# Substitutions in an antibody Fv directed at a Ruminococcus cofactor biosynthesis protein

A strand tyrosine, with its broad ring and polar hydroxyl, marked a site built from strands, helices and loops. The target was a dinitrogenase iron-molybdenum cofactor biosynthesis protein from Ruminococcus sp., possibly a single domain of it. All structures and binding changes described here were computed, and none was measured.

Target sequence: MKIAVPYLDGKVNPAFGRSRYFKLYDIADGRIVSTAVIDNGGFEHTGLITHLKNNGVTLALVGNIGQHGADAFAEAGIELYTCNSDDADTVVSKYLDGTLELKKELRGCSFAG

Starting antibody Fv: VH: QVQLKESGPGLVAPSQSLSITCTVSGFSLTSYGISWIRQPPGKGLEWLGVIGSLGNEYYNSAFLSRLSISKDNSKSQVFLKMNSLQTDDTAIYYCVRRLIGGDIVWGAGTTVTVSS VL: DVLMTQTPLSLPVSLGDQASISCRSSQSLLLRYGPPFLEWYLQKPGQSPQLLIYKVSNRASGVPDRFSGSGSGTDFTLKINRVEAEDLGLYYCFQIQEFPWTFGGGTKLEIK

Predicted starting complex, target first:
Amino acid sequence: MKIAVPYLDGKVNPAFGRSRYFKLYDIADGRIVSTAVIDNGGFEHTGLITHLKNNGVTLALVGNIGQHGADAFAEAGIELYTCNSDDADTVVSKYLDGTLELKKELRGCSFAG
Amino acid sequence: QVQLKESGPGLVAPSQSLSITCTVSGFSLTSYGISWIRQPPGKGLEWLGVIGSLGNEYYNSAFLSRLSISKDNSKSQVFLKMNSLQTDDTAIYYCVRRLIGGDIVWGAGTTVTVSS
Amino acid sequence: DVLMTQTPLSLPVSLGDQASISCRSSQSLLLRYGPPFLEWYLQKPGQSPQLLIYKVSNRASGVPDRFSGSGSGTDFTLKINRVEAEDLGLYYCFQIQEFPWTFGGGTKLEIK
Repeated sequence: MKIAVPYLDGKVNPAFGRSRYFKLYDIADGRIVSTAVIDNGGFEHTGLITHLKNNGVTLALVGNIGQHGADAFAEAGIELYTCNSDDADTVVSKYLDGTLELKKELRGCSFAG
Repeated sequence: QVQLKESGPGLVAPSQSLSITCTVSGFSLTSYGISWIRQPPGKGLEWLGVIGSLGNEYYNSAFLSRLSISKDNSKSQVFLKMNSLQTDDTAIYYCVRRLIGGDIVWGAGTTVTVSS
Repeated sequence: DVLMTQTPLSLPVSLGDQASISCRSSQSLLLRYGPPFLEWYLQKPGQSPQLLIYKVSNRASGVPDRFSGSGSGTDFTLKINRVEAEDLGLYYCFQIQEFPWTFGGGTKLEIK
């Protein structure tokens, strides 16, 4: 399993659609075994999600995302959960141990979040 | 071999405090959450609380005023403390290793009886 | 708090029957695009509970494919396609999506 978060200065970037960087977490046996920070490759909205899929991403944890961006994740077959912005490593660790508090509903209708 | 072992007092008088230690082996408490769950005789499972891998704590609202969970990562121990015991606190108490994605391990449980 | 209501309380079956256990949440567990964090457990007599299903429909390792989970929103179902003797015991649903985490009241699967 590989988890992606939009990434800025150690934290989940709340602006998914304009995030320059993503932090990728390789998960084996429920644990983080390696991480990498990648850039967005200059890709736009749907190309950005394809870019993550091409990097092997199967799950994304995001701060804010509009309905259009969330639909694009579903079309790509990438699981999507939303959470409050926090330290990226903390968010992923809490997801893995089941203690991450999730947002119930998305806001807005765009990638700009 | 992942193991969780609960160690508690067995018998406790009403109005006293309960202390149970969960000793873990085969994994690090910095990588997994530990949940406490109890089962009164002939009744269902009841979630008490969880301490996350990062030490974040969450409790069942019914127990919030009298329950605390803590851990010592270096000793591989998680602690349950419950104050003001009543006879209906009689139960088997379990510690459970939590991880998303189905990697869940239960201790064998320890029976606590609250009786005069 | 999210209350989980299980039905039936007792489910007598013959071996080889299909069994179906319902779990209803007092509040919607619907997430936009990820499955809810809803689990199913079996507690065999004299044993600790064992995980059967996580995230609504994913079988835990070693769980036979006769077990399946489904549901959305407030309504969740565990199905056992052909009941075997080792399936007897107490079944619980458990939500870990919202604090406090809550169990259903349990369903006893027993032979007629």

Residues were numbered sequentially along each chain, not by an antibody convention. Each candidate was built from and compared with the template, the best design at that point.

## 1. Heavy-chain position 31

For predicted binding, heavy-chain Ser31→Asp was inconsequential. In CDR-H1, both serine and aspartate rested against target Arg31. The opposite charges formed no salt bridge in the model, which may explain the lack of benefit. The template kept serine.

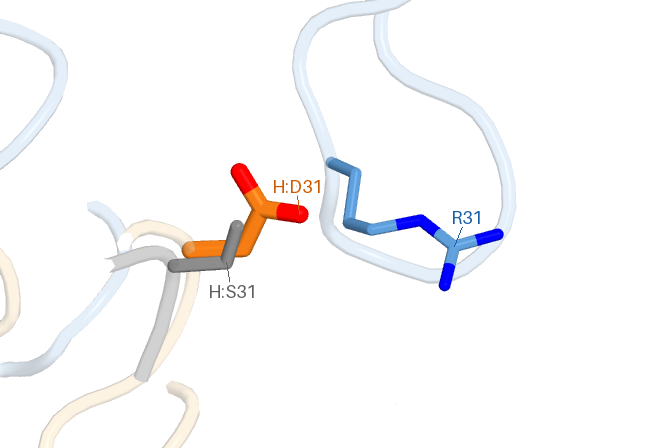
Heavy-chain Ser31→Asp beside target Arg31, with the old side chain gray, the new one orange and target residues blue. In every panel, a dashed line is a polar contact in that particular model; the text goes by what most predictions agree on, which may be fewer bonds.

## 2. Heavy-chain 56 and 103, light-chain 32 and 34

The candidate carrying heavy-chain Asn56→Gln and Asp103→Leu with light-chain Arg32→Gln and Gly34→Leu was a weaker predicted binder than the template. Gln56 added a hydrogen bond to target Asp97, and Leu103 met target Asp29. In CDR-L1, Gln32 kept the hydrogen bond to target Gln67 but lost target Leu106.

Leu34 pressed against target Leu80 and Tyr81, while light-chain Pro35 lost its backbone hydrogen bond to that tyrosine. Bulk in place of glycine may have displaced the loop. All four substitutions were discarded.

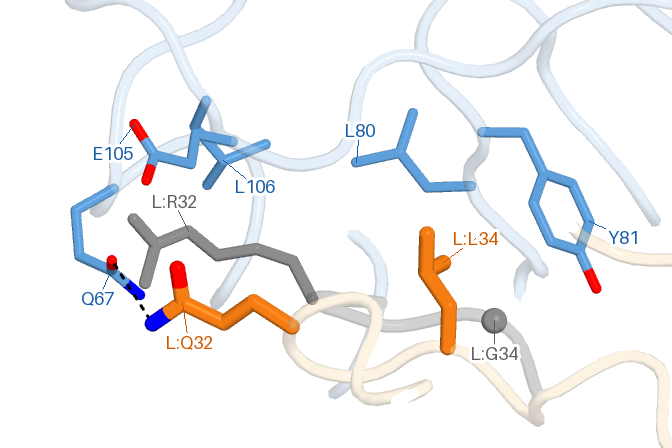
Light-chain Arg32→Gln and Gly34→Leu with target Gln67, Leu80, Tyr81 and Leu106.

## 3. Heavy-chain 52, 99 and 100, light-chain 30

Heavy-chain Gly52→Pro, Leu99→Phe and Ile100→Ser with light-chain Leu30→Tyr, when placed in the template, shifted predicted binding unfavorably. In CDR-H3, Phe99 extended to target Ile27, and Ser100 kept isoleucine's contacts while adding a hydrogen bond to the target Tyr95 backbone.

Pro52 leaned on target Thr99, which lost its hydrogen bond from heavy-chain Asn56, and Tyr30 found no stable partner. Disturbing CDR-H2 or making position 100 polar may have outweighed the gains. The template was unchanged.

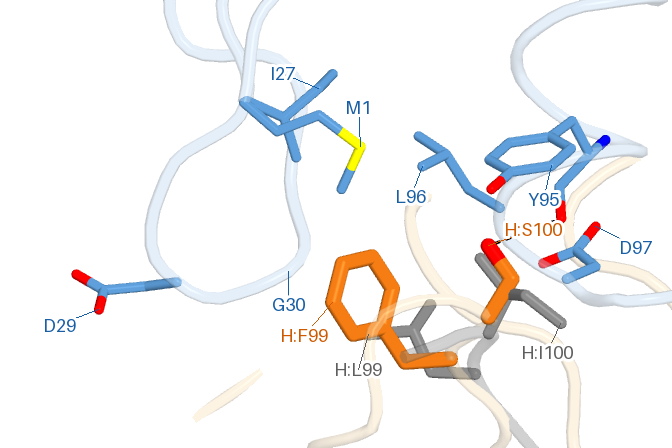
Heavy-chain Leu99→Phe and Ile100→Ser with target Ile27, Gly30, Tyr95 and Leu96.

## 4. Heavy-chain 32, light-chain 31, 33 and 55

The candidate with heavy-chain Tyr32→Leu and light-chain Leu31→Asn, Tyr33→Phe and Lys55→Ser was predicted to be a worse binder than the template. Leu32 remained peripheral, Asn31 still met target Tyr81, and Phe33 spread across target Ile65, Ala70 and the Leu80–Thr82 strand.

Ser55 in CDR-L2, however, lacked lysine's reach and charge, giving up the salt bridge to target Glu79 and the hydrogen bond to target Tyr95. That loss was a plausible cause, though not isolated. Nothing was retained.

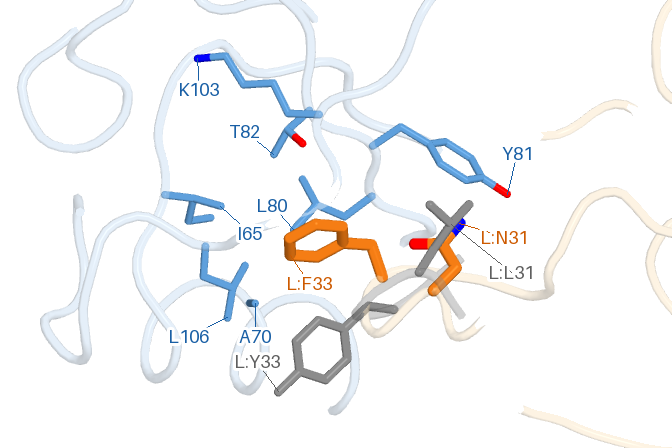
Light-chain Tyr33→Phe and Leu31→Asn with target Ile65, Ala70, Leu80, Tyr81 and Thr82.

## 5. Heavy-chain 54 and 100, light-chain 37

The binder was altered by heavy-chain Leu54→Ile and Ile100→Pro with light-chain Phe37→Thr. Its modelled grip on the target was thereby loosened. Leu54 had spanned target Thr90, Ser93 and Lys94 on a helix, whereas isoleucine reached only Lys94. Pro100, lacking an amide hydrogen, lost the backbone hydrogen bond with target Leu96. Thr37 left target Tyr81, Tyr95 and Leu102. Any of these losses could have contributed, and the candidate was dropped.

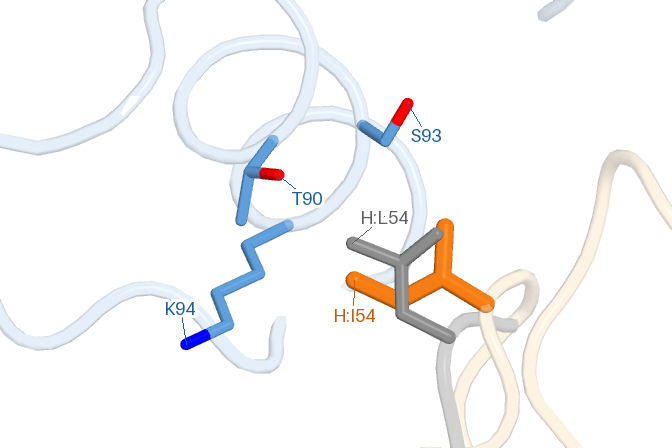
Heavy-chain Leu54→Ile beside target Thr90, Ser93 and Lys94.

## 6. Heavy-chain position 32

Heavy-chain Tyr32→Trp was predicted to be inconsequential for binding. Tyrosine had only grazed the target, while the larger indole lay along target Asp29, Gly30 and Arg31. Covering this polar edge apparently offered little net reward, and tyrosine stayed.

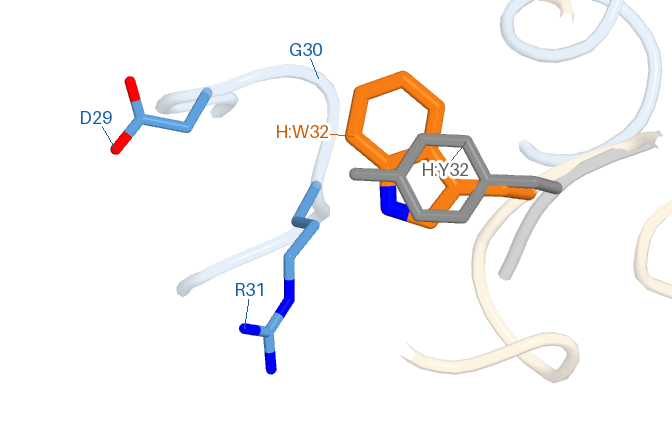
Heavy-chain Tyr32→Trp beside target Asp29, Gly30 and Arg31.

## 7. Heavy-chain 32 and 53, light-chain 98 and 99

Set against the template, the candidate with heavy-chain Tyr32→Phe and Ser53→Tyr and light-chain Glu98→Ile and Phe99→Leu was a far weaker predicted binder. Phe32 met target Arg31, but Tyr53 exchanged serine's hydrogen bonds to target Asp97 for one to target Ser93.

In CDR-L3, Ile98 touched target Lys104 but could not form glutamate's salt bridge, and Leu99 fell away from target Thr99 and Glu101. The combined loss of polar anchors and aromatic contact probably mattered. The set was rejected.

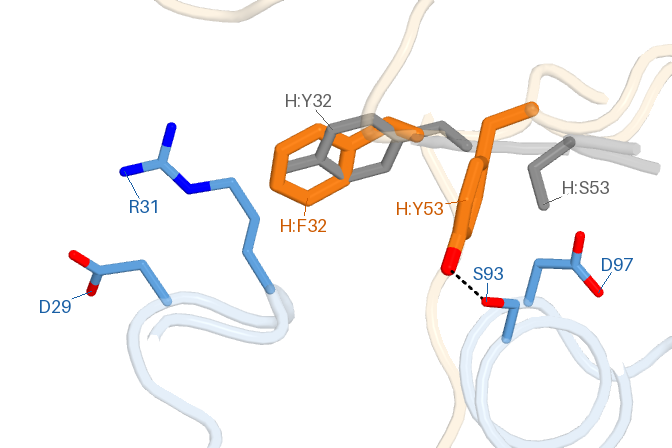
Heavy-chain Ser53→Tyr and Tyr32→Phe with target Asp29, Arg31, Ser93 and Asp97.

## 8. Heavy-chain 58 and 98, light-chain 33 and 98

With heavy-chain Tyr58→Gly and Arg98→Tyr and light-chain Tyr33→Thr and Glu98→Ile, the candidate was a far worse predicted binder than the template. The complex could not be modelled reliably, so its contacts were unknown.

In the template, both heavy-chain residues were marginal to the interface, light-chain Tyr33 lay against target Ala70, Ala74 and Leu80, and light-chain Glu98 paired with target Lys104. Removing that ring and charge may have been costly. The template stood.

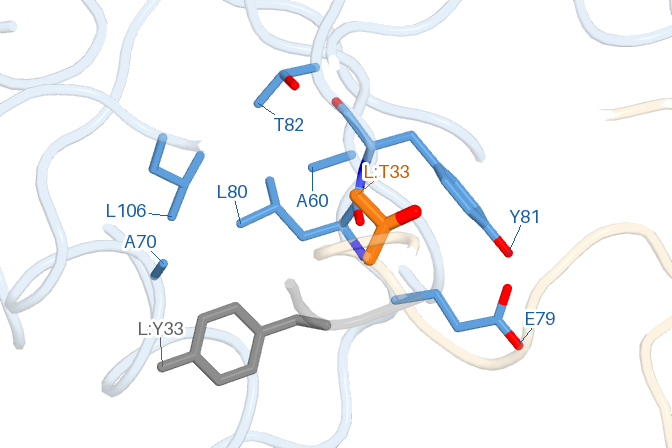
Light-chain Tyr33→Thr, laid onto the earlier design's pose, with target Ala70, Leu80, Tyr81 and Thr82.

## 9. Heavy-chain position 58

The binder received heavy-chain Tyr58→His, and its predicted grip tightened. In CDR-H2, tyrosine had brushed target Lys94, Thr99 and Glu101, and the smaller histidine just skimmed the last two. These contacts did not explain the gain. The candidate became the template.

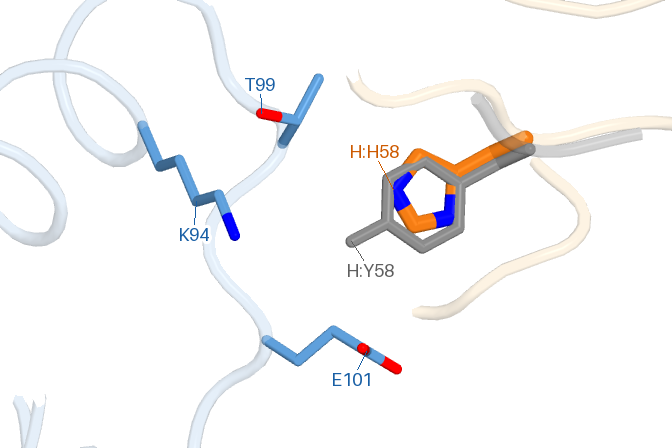
Heavy-chain Tyr58→His near target Lys94, Thr99 and Glu101.

## 10. Heavy-chain 31, 32, 100 and 102

For predicted binding, the combination of heavy-chain Ser31→Asp, Tyr32→Phe, Ile100→Val and Gly102→Tyr was beneficial. Asp31 met target Arg31, and Phe32 moved onto target Gly30. Val100 shed isoleucine's side-chain contacts but preserved the backbone hydrogen bond with target Leu96.

Where glycine had made no lasting contact, Tyr102 covered target Met1, Ile27, Asp29 and Gly30. Light-chain Leu30 and Arg32 also gained backbone hydrogen bonds with target Glu105 and Lys103, respectively. Covering the partly hydrophobic patch was an attractive explanation, but was not tested alone. All four substitutions entered the template.

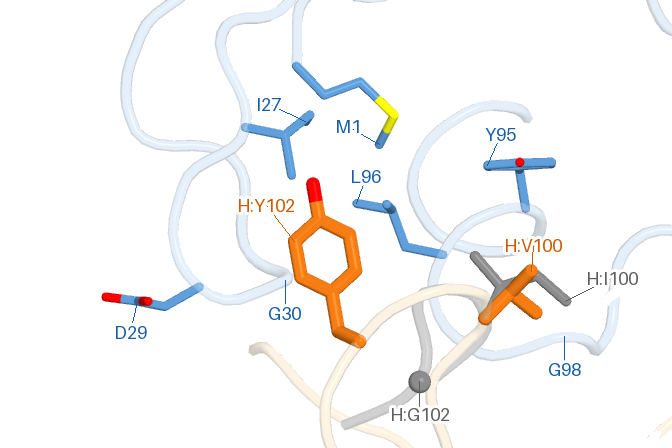
Heavy-chain Ile100→Val and Gly102→Tyr with target Met1, Ile27, Asp29, Gly30, Tyr95 and Leu96.

## 11. Heavy-chain 102, light-chain 37 and 97

The candidate with heavy-chain Tyr102→Phe and light-chain Phe37→Leu and Gln97→Thr was a stronger predicted binder than the template. Phe102 covered the same patch, suggesting that the hydroxyl was dispensable. Leu37 kept target Leu102 but released target Tyr81 and Tyr95, and neither residue at light-chain 97 engaged the target.

Heavy-chain Val100 now reached target Tyr95, and light-chain Leu31 and Lys55 gained packing with target Lys104 and Glu79, respectively. The smaller Leu37 may have let its neighbors settle closer. All three substitutions were carried forward.

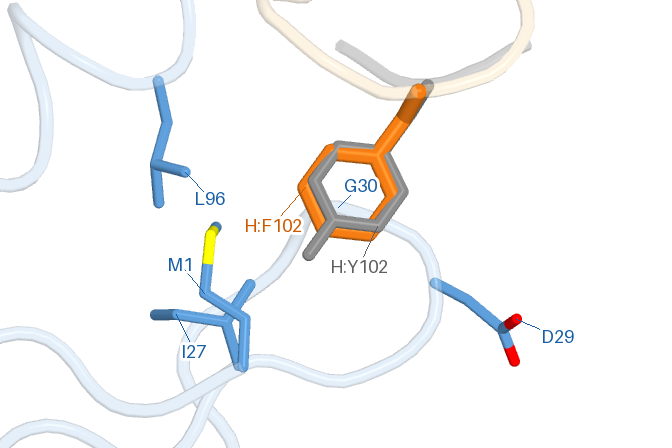
Heavy-chain Tyr102→Phe with target Met1, Ile27, Asp29 and Gly30.

## 12. Heavy-chain position 52

Heavy-chain Gly52→Lys, when placed in the template, shifted predicted binding sharply for the worse. Glycine had hardly touched target Asp97. Lysine formed a salt bridge with target Glu101 and a hydrogen bond to the target Thr99 backbone, but brought its charge close to target Lys94. Heavy-chain Asp31 and Phe32 also lost their target contacts.

Proline here had likewise appeared in a weaker candidate, so the position may have had little room for a side chain, with repulsion adding to lysine's cost. Glycine was kept.

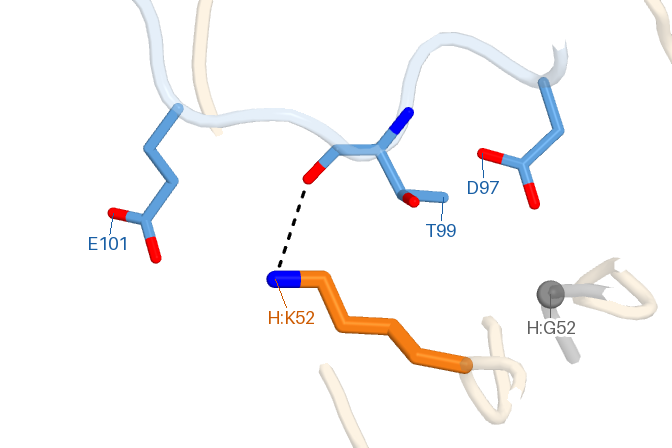
Heavy-chain Gly52→Lys with target Asp97, Thr99 and Glu101.

## 13. Heavy-chain 100, light-chain 35, 37 and 55

The candidate combining heavy-chain Val100→Tyr with light-chain Pro35→His, Leu37→Phe and Lys55→Val was expected to bind far worse than the template. Tyr100 hydrogen-bonded to target Tyr95, and Phe37 recovered both target tyrosines. His35 kept the backbone hydrogen bond to target Tyr81 but lost proline's packing.

Val55 gave up the bonds to target Glu79 and Tyr95, as serine had in candidate 4, and heavy-chain Phe102 lost target Met1. The added rings apparently did not compensate and may have crowded the interface. None was adopted.

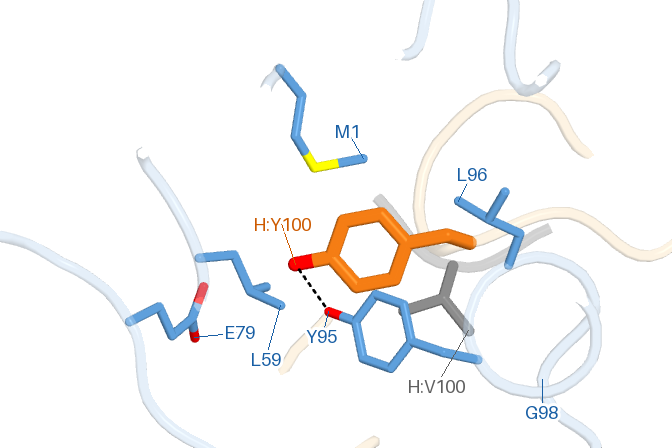
Heavy-chain Val100→Tyr with target Tyr95, Leu96 and Gly98.

## 14. Light-chain position 33

The binder was altered by light-chain Tyr33→Arg, and its predicted grip stayed about as it was. Arginine preserved the contacts with target Ile65, Ala70, Leu80 and Thr82, and added hydrogen bonds to target Gln67 and the Ile65 backbone. Light-chain Ser28 meanwhile lost its hydrogen bond to target Lys104, and light-chain Arg32 gained one. Arginine's long aliphatic stem apparently stood in for the ring. The template kept tyrosine.

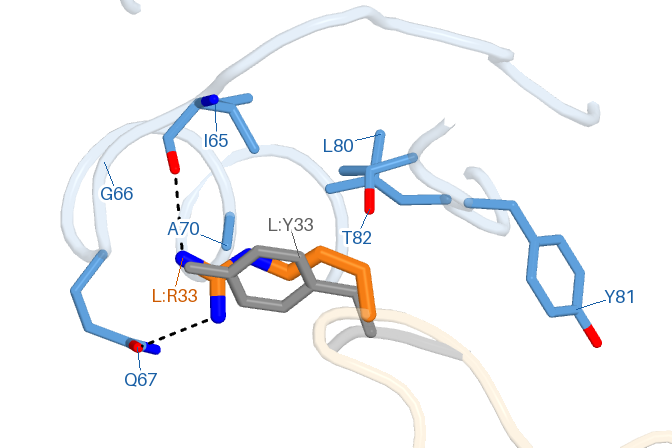
Light-chain Tyr33→Arg with target Ile65, Gln67, Ala70, Leu80 and Thr82.

## 15. Heavy-chain 32, light-chain 31, 36 and 37

Heavy-chain Phe32→Tyr with light-chain Leu31→Val, Pro36→Gly and Leu37→Ala was very harmful to predicted binding. Tyr32 lost target Gly30, Val31 lost target Lys104, and Ala37 no longer reached target Leu102. Heavy-chain Phe102 also slipped off target Ile27 and Asp29.

Position 36 contacted the target in neither form, but glycine may have made CDR-L1 more flexible while the shorter side chains thinned its packing. The template was retained.

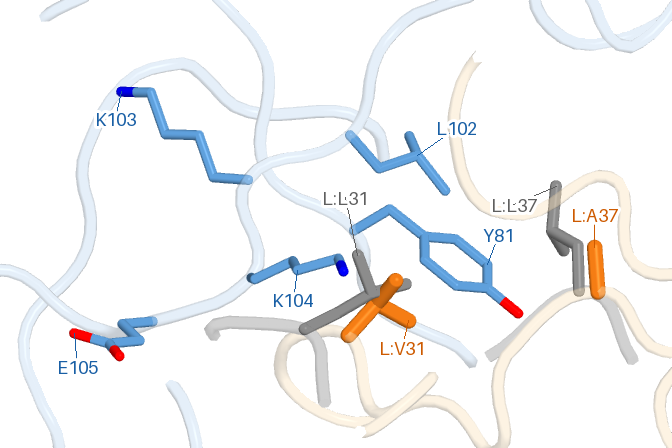
Light-chain Leu31→Val and Leu37→Ala with target Tyr81, Leu102 and Lys104.

## 16. Heavy-chain position 53

The heavy-chain Ser53→Asn candidate, set against the template, was a roughly equivalent predicted binder. Asparagine lost serine's side-chain hydrogen bond to target Asp97 but kept the backbone one, suggesting that the side-chain bond was dispensable. Serine remained.

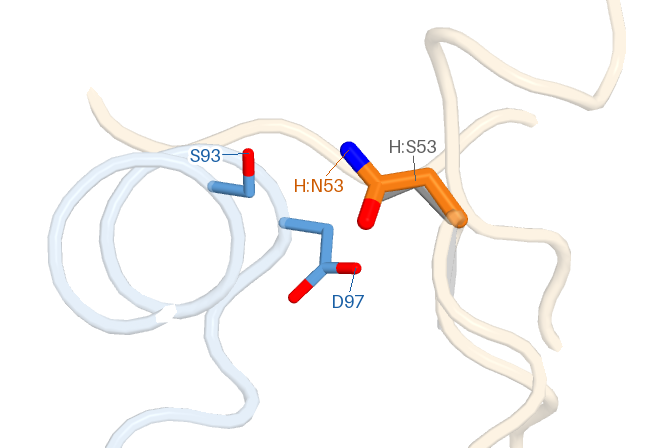
Heavy-chain Ser53→Asn beside target Ser93 and Asp97.

## The final design

Candidate 11 was the best overall, with a confidently modelled interface and far better predicted binding than the starting antibody. It carried heavy-chain Ser31→Asp, Tyr32→Phe, Tyr58→His, Ile100→Val and Gly102→Phe, and light-chain Phe37→Leu and Gln97→Thr.

Final sequence: VH: QVQLKESGPGLVAPSQSLSITCTVSGFSLTDFGISWIRQPPGKGLEWLGVIGSLGNEHYNSAFLSRLSISKDNSKSQVFLKMNSLQTDDTAIYYCVRRLVGFDIVWGAGTTVTVSS VL: DVLMTQTPLSLPVSLGDQASISCRSSQSLLLRYGPPLLEWYLQKPGQSPQLLIYKVSNRASGVPDRFSGSGSGTDFTLKINRVEAEDLGLYYCFQITEFPWTFGGGTKLEIK

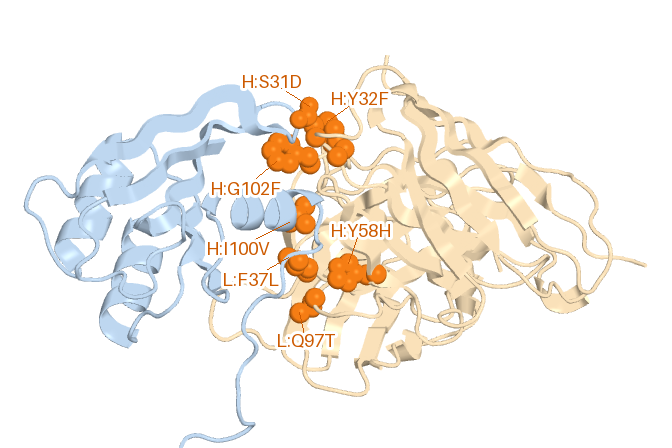
The final complex, with the target pale blue, the binder pale orange and side chains differing from the start as orange spheres.

## What the predictions favored at this site

In the heavy chain, the predictions favored an aromatic ring at 102 over target Met1 and Ile27, and a compact hydrophobic residue at 100 that kept its backbone bond to target Leu96. In CDR-H2 they favored glycine at 52, leucine at 54 along the target helix, histidine at 58, and a small polar residue at 53 with its backbone bonded to target Asp97.

In the light chain, they favored Lys55 opposite target Glu79 and Tyr95, and Glu98 opposite target Lys104. Around target Tyr81 and Leu102, they favored leucines at 31 and 37, an intact Gly34–Pro35–Pro36 segment, and a large side chain at 33, either tyrosine or arginine. Most of these preferences were inferred from grouped substitutions, and only heavy-chain His58 improved predicted binding when tested alone.

The predictions argued against lysine at heavy-chain 52, and less directly against proline at heavy-chain 100, removing either light-chain salt bridge, or shrinking light-chain 37 below leucine. Added contacts alone did not ensure better predicted binding, particularly when existing ones were displaced.